Target, a DUF4232 domain-containing protein from Nocardiopsaceae: MAAPEQPEDACRPQDVVATVEVDRTDYPAGVSPRITVTVVNTGAQTCTVDVSPESMELRITSGDDRIFSTADCVEGQSRDREQLHRGVPVTRTVEWDRTRSWTDCRDADVAARSGTYVATLHSDYDEGAEQQVFRLN

Starting binder, a nanobody (VHH): QVQLQESGGGLVQPGGSLRLSCAASGFTSTSYVNSWVRQAPGEGREWVSTIIGSRGATYYADSVKGRFTIARDNVKNTLYLLMDSLKSDDTAVYYCARLGVFEGGPLYWGQGTQVTVSS

A model of the two together, with the target as the first chain:
Amino acid sequence: MAAPEQPEDACRPQDVVATVEVDRTDYPAGVSPRITVTVVNTGAQTCTVDVSPESMELRITSGDDRIFSTADCVEGQSRDREQLHRGVPVTRTVEWDRTRSWTDCRDADVAARSGTYVATLHSDYDEGAEQQVFRLN
Amino acid sequence: QVQLQESGGGLVQPGGSLRLSCAASGFTSTSYVNSWVRQAPGEGREWVSTIIGSRGATYYADSVKGRFTIARDNVKNTLYLLMDSLKSDDTAVYYCARLGVFEGGPLYWGQGTQVTVSS
Repeated sequence: MAAPEQPEDACRPQDVVATVEVDRTDYPAGVSPRITVTVVNTGAQTCTVDVSPESMELRITSGDDRIFSTADCVEGQSRDREQLHRGVPVTRTVEWDRTRSWTDCRDADVAARSGTYVATLHSDYDEGAEQQVFRLN
Repeated sequence: QVQLQESGGGLVQPGGSLRLSCAASGFTSTSYVNSWVRQAPGEGREWVSTIIGSRGATYYADSVKGRFTIARDNVKNTLYLLMDSLKSDDTAVYYCARLGVFEGGPLYWGQGTQVTVSS
């Protein structure tokens, strides 16, 4: 991918650090996880990253079971473009209500059960982003 | 009231070492993005290094990689920059900056500490 020359140009994956963090490792019943993506441009040139839920997808799994995704059932083509100045962090936080989501947008209201869950970032910038393990009680 | 205070700057010869400190007080978040940024006379601010989140992942500008180390002491609520193999190009005012991961801002800045590398 070509290096950005203008602030409107896309950031290269190697120039952006993305991290995922959950606000607790153990959630009491009824307490919603807060999951934050932080992006930092470590390259020399201000550049643009799309931080929308589709482009910076947070996916929650339990074992092999896909439970929730910020990309599920997003209406329209949602974009959230941010110019990342070198070294200046940008954050986006999702509060997950502990209900499952579905790629086909089925009309089902299914609560996530007690257990161990993993939050993972899926994005063009996810190299080096470590997954986050947490429990629901 | 939140506060960041840098210290440890000074005059040093090329090839020398310094340790900068940034004492934090009044912050209530459980996780932070902590950075060092420097500004040389007549120039814009240059990002130096960042340590992110509870796990403490570290990142460096290419100009300082292998020479500088960012570290923190969560008990003392203090951020450090260990600078080795200093060059004249490292002369600048060094600022620490902090952002609460889950709060998202604002980005807080210290007052700066002067580092001068001169023979």

The site was a patch of target strands and loops, with valines, threonines and Pro89 offering surface to pack against, and Glu21, Asp23 and Glu130 supplying negative charge. The nanobody met it with all three CDRs and with framework Trp47, which lay against target Thr42, Arg86 and Gly87. Numbering runs sequentially along each chain, with no antibody scheme, and every swap was in the binder.

All structures and outcomes here came from computer predictions assessed at the interface, and none was measured.

## Round 1: Phe102 to Tyr

With Phe102 to Tyr, the binder's predicted affinity fell. This CDR3 phenylalanine had packed against target Glu21, Val22, Asp23 and Thr36, while its backbone hydrogen-bonded to target Arg34. The tyrosine variant could not be placed reliably. Since tyrosine adds only a hydroxyl, there may have been no room or partner for a polar tip on the ring.

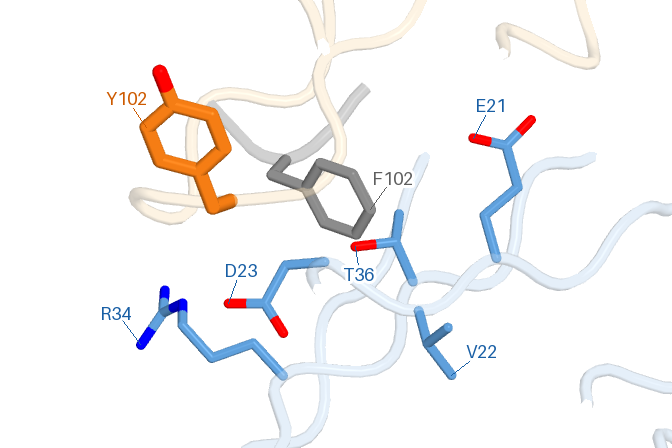
Phe102 to Tyr, with the old side chain in gray, the new one in orange, and target Glu21, Val22, Asp23, Arg34 and Thr36 in blue. Each close-up shows one of several predicted models, with close polar atoms joined by dashes; a bond that most other predictions lack is treated as absent in the text.

## Round 2: Phe102 to Thr

After Phe102 to Thr, the modelled interface was plausibly less stable, and the pose was uncertain. Threonine is short and branched, so it probably could not span the stretch from target Glu21 to Thr36 that the flat ring had covered.

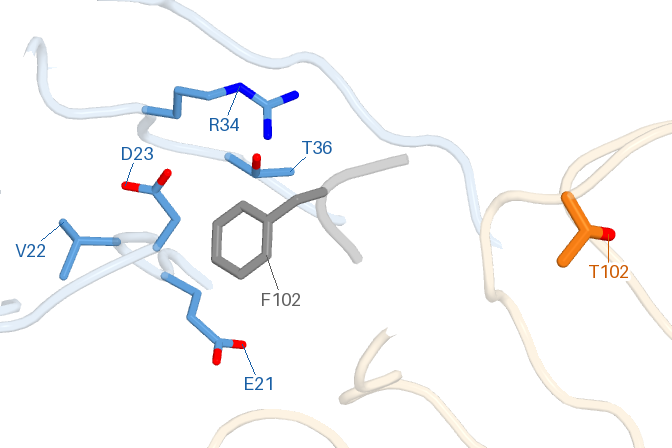
Phe102 to Thr, overlaid on the earlier pose beside target Glu21, Val22, Asp23, Arg34 and Thr36.

## Round 3: Ile52 to Met

The Ile52 to Met variant was predicted to engage the target far less strongly than the best design so far, still the starting one. Ile52 in CDR2 had rested on target Thr19, and no dependable pose emerged with methionine. Both are hydrophobic, which suggests that shape mattered: a compact, branched side chain may fit this strand better than a long, flexible one.

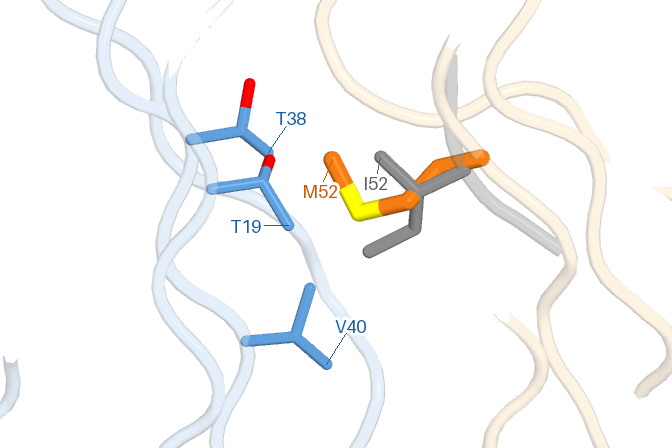
Ile52 to Met, overlaid on the earlier pose beside target Thr19, Thr38 and Val40.

## Round 4: Gly104 to Thr

For Gly104 to Thr, the computed binding outlook was likely negative. This CDR3 glycine had only grazed target Thr91, and the variant's placement was unclear. Threonine may have crowded the target, or disfavored a loop conformation that glycine adopts easily.

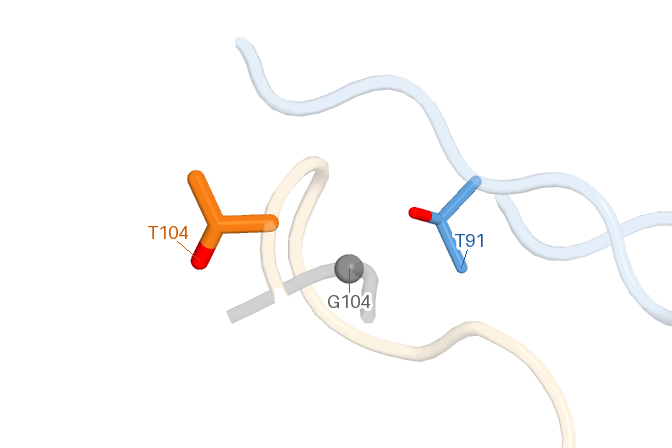
Gly104 to Thr, overlaid on the earlier pose beside target Thr91.

## Round 5: Gly53 to Ala

With Gly53 to Ala, predicted affinity fell sharply. Gly53 in CDR2 had made only glancing contact with target Glu21, yet adding a methyl group left the binder without a convincing pose. Tight space or a backbone turn that needs glycine could explain it. A residue can matter even when it hardly touches the target.

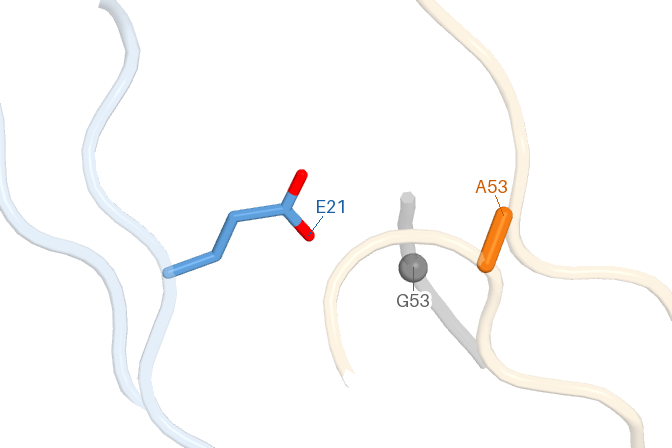
Gly53 to Ala, overlaid on the earlier pose beside target Glu21.

## Round 6: Leu99 to Asp

After Leu99 to Asp, the modelled interface was plausibly less stable. Leu99 in CDR3 had lain against target Pro89, and the variant gave no trustworthy contacts to compare. Aspartate probably lost that nonpolar packing and put a charge where water could not easily reach it.

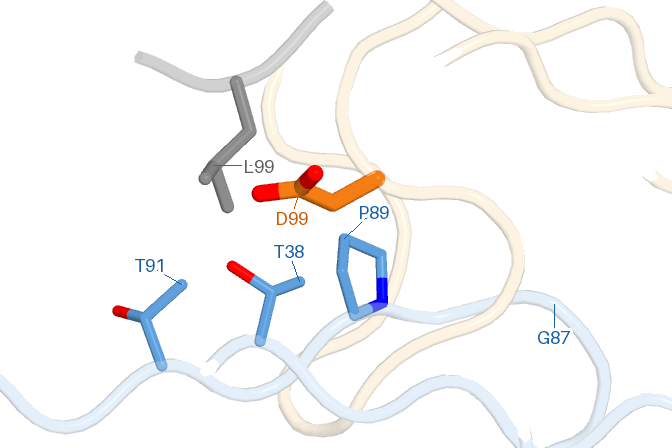
Leu99 to Asp, overlaid on the earlier pose beside target Thr38, Gly87, Pro89 and Thr91.

## Round 7: Ser54 to Arg

The Ser54 to Arg variant was predicted to engage the target more strongly, and it became the best design so far. Serine at this CDR2 position had hydrogen-bonded to target Glu21 through both side chain and backbone. Arginine instead packed against target Glu130, bonded to it through its own backbone, and hydrogen-bonded to target Gln132.

The whole pose shifted. Binder Tyr32 and Arg55 gained backbone hydrogen bonds to target Glu21 and Glu130 respectively, and binder Ile52 reached target Val17. In exchange, binder Ser31, Val33 and Phe102 lost their respective interactions with target Glu21, Pro89 and Arg34, the last a backbone hydrogen bond. A positive charge plausibly suited this acidic area, though the benefit may have come from the wider rearrangement.

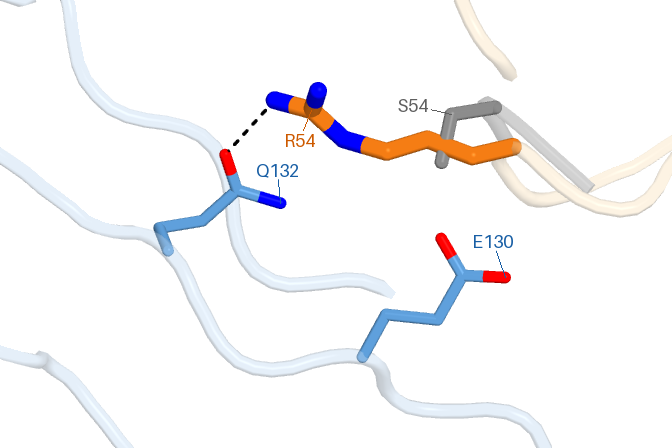
Ser54 to Arg beside target Glu130 and Gln132, with the old binder overlaid on the new pose.

## Round 8: Leu107 to Arg

For Leu107 to Arg, the computed binding outlook was strongly negative. Leu107 in CDR3 had packed against target Pro89, and the variant had no well-defined pose. In this version of the loop, the long, charged side chain may have been hard to accommodate.

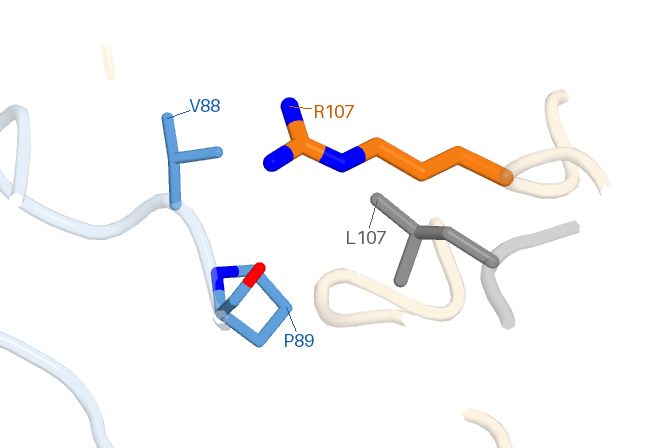
Leu107 to Arg, overlaid on the earlier pose beside target Val88 and Pro89.

## Round 9: Leu99 to Tyr

With Leu99 to Tyr, predicted affinity fell. In the shifted pose, leucine had sat against target Thr38 and Thr91. Tyrosine packed against target Pro89 and Thr91 and hydrogen-bonded to the latter. The new bond apparently did not make up for leaving Thr38 or for fitting in a bulkier ring.

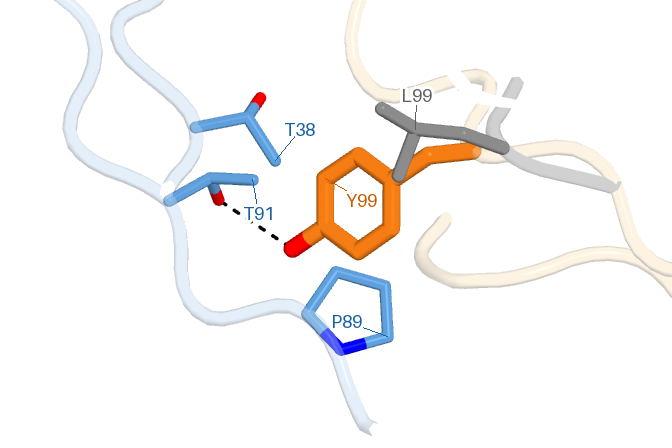
Leu99 to Tyr beside target Thr38, Pro89 and Thr91.

## Round 10: Phe102 to Asp

After Phe102 to Asp, the modelled interface was plausibly much less stable. The ring had been covering target Glu21, Val22, Asp23 and Arg34, and the variant could not be positioned with confidence. Aspartate likely removed that broad packing while bringing a negative charge close to the target's own carboxylates.

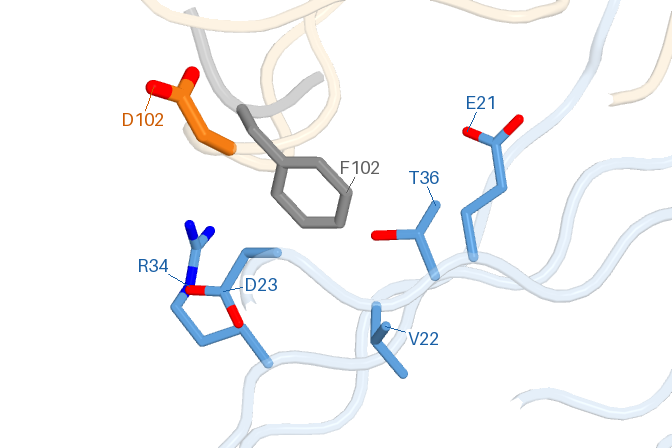
Phe102 to Asp beside target Glu21, Val22, Asp23, Arg34 and Thr36.

## Round 11: Pro106 to Lys

The Pro106 to Lys variant was predicted to bind more strongly than the best design so far, and the swap was kept alongside Arg54. The CDR3 proline had just brushed target Thr91, and lysine made no lasting target contact. Elsewhere, binder Val33 regained target Pro89, while binder Tyr32 and Arg54 lost their backbone bonds to target Glu21 and Glu130. These contacts did not clearly explain the gain, which may have come from a freer loop or from extra positive charge facing an acidic target.

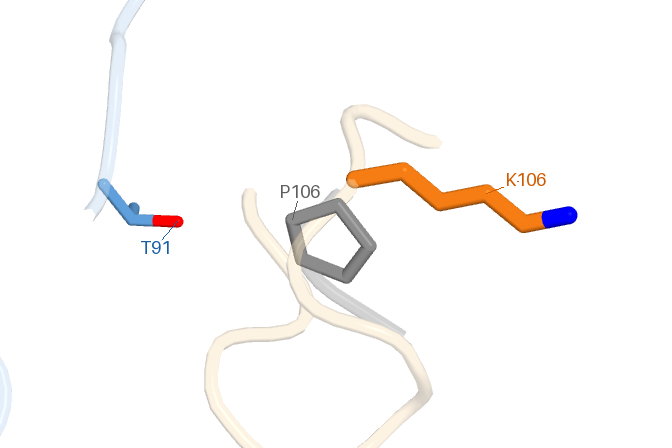
Pro106 to Lys beside target Thr91.

## Round 12: Arg54 to Ser

For Arg54 back to Ser, the computed binding outlook was likely neutral. Arginine's hydrogen bond to target Gln132 gave way to one from serine to target Glu130, apparently an even trade. Arg54 stayed, although with binder Lys106 present its earlier advantage was no longer evident.

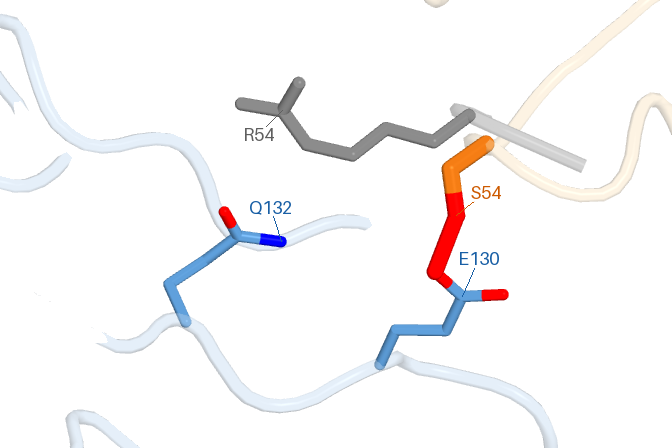
Arg54 to Ser beside target Glu130 and Gln132.

## Round 13: Tyr59 to Leu

With Tyr59 to Leu, predicted affinity dropped. The CDR2 tyrosine had spanned target Val17 and Thr42, whereas leucine reached only Thr42. Binder Arg54 gained a salt bridge to target Glu130, but losing the ring's reach seems to have counted for more.

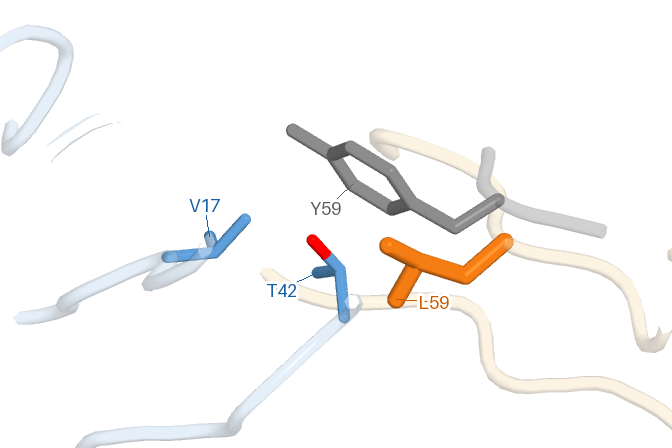
Tyr59 to Leu beside target Val17 and Thr42.

## Round 14: Leu107 to Arg

After Leu107 to Arg, this time next to binder Lys106, the modelled interface was plausibly more stable, and the swap was carried forward. Arginine packed against target Pro89 as leucine had. Binder Arg54 recovered its backbone bond to target Glu130, and binder Ile52 lost contact with target Val40.

The same swap had fared very poorly in round 8, and the only sequence difference was at binder position 106. Replacing the rigid proline may have let arginine lay its carbon chain against the target while keeping its charged end comfortably placed.

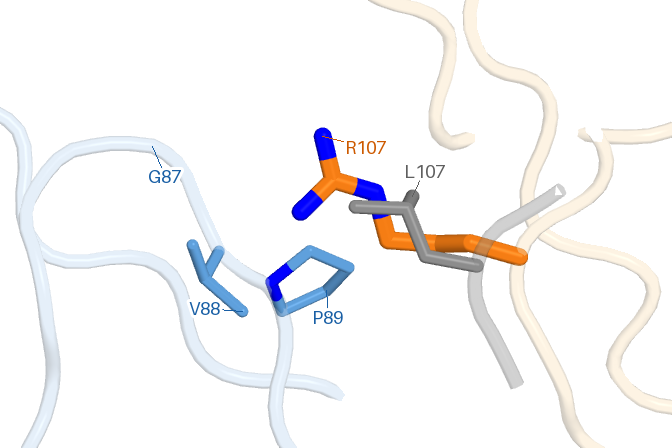
Leu107 to Arg beside target Gly87, Val88 and Pro89.

## Round 15: Leu99 to Glu

The Leu99 to Glu variant was predicted to engage the target far less strongly than the best design so far. Leucine had nestled among target Thr38, Pro89 and Thr91, and glutamate yielded no reliable pose. As with aspartate, burying a carboxylate against this uncharged patch was the likely problem.

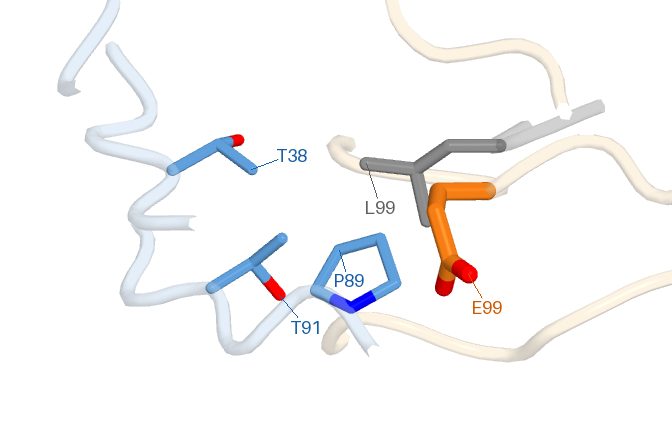
Leu99 to Glu beside target Thr38, Pro89 and Thr91.

## Round 16: Asn34 to Asp

For Asn34 to Asp, the computed binding outlook was likely positive, and the swap was kept. Neither residue at this CDR1 position touched the target consistently. However, target Glu21 gained a hydrogen bond from binder Ser31, plus a backbone hydrogen bond and a salt bridge from binder Arg54. Binder Tyr32, Val33 and Ile52 lost packing against target Glu21, Thr38 and Val17 respectively. The effect was presumably indirect, perhaps a change in how the loops sat.

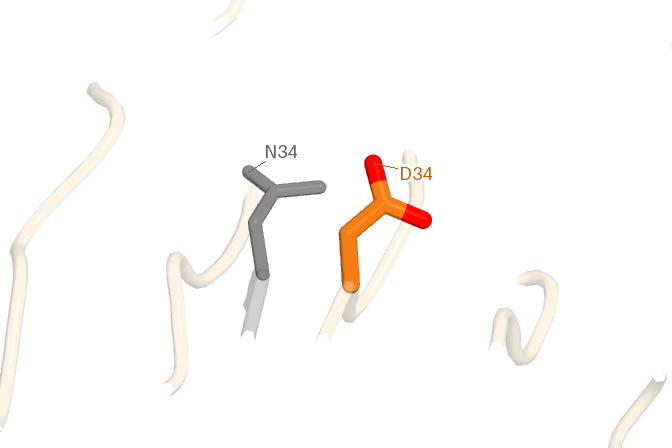
Asn34 to Asp, with no target residue near enough to draw.

## The best design and what the target wants

The best design overall carried Asn34 to Asp, Ser54 to Arg, Pro106 to Lys and Leu107 to Arg. It ranked far above the start in predicted binding, with a confidently modelled interface.

Its sequence: QVQLQESGGGLVQPGGSLRLSCAASGFTSTSYVDSWVRQAPGEGREWVSTIIGRRGATYYADSVKGRFTIARDNVKNTLYLLMDSLKSDDTAVYYCARLGVFEGGKRYWGQGTQVTVSS

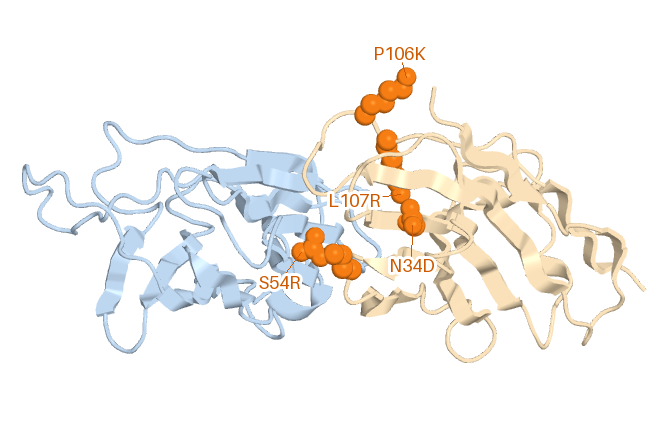
The final complex, with the target in pale blue, the binder in pale orange, and side chains that differ from the start as orange spheres.

The predictions favored well-fitted, largely nonpolar packing by the binder: Phe102 across target Glu21 to Asp23, Arg34 and Thr36, branched Ile52 on target Thr19, aromatic Tyr59 on target Val17, and Leu99 on target Pro89. Every replacement tried at those positions ranked lower. Binder Val33, Trp47 and Val101 added packing but were never varied.

Around that core, the predictions favored polar and positive side chains. In the final model, binder Ser31 and Arg54 engaged target Glu21, binder Arg55 formed a salt bridge with target Glu130, and binder Arg107 lay on target Pro89 while hydrogen-bonding to the backbone of target Gly87. Context mattered, since serine matched arginine at binder position 54 in one background, and Arg107 helped only once Lys106 had replaced proline. Binder Lys106 and Asp34 were both favored without steady contacts of their own.

The predictions argued against acids at binder positions 99 and 102, a bulky ring at 99, a shorter or hydroxyl-tipped side chain at 102, and the larger residues tried in place of Gly53 and Gly104.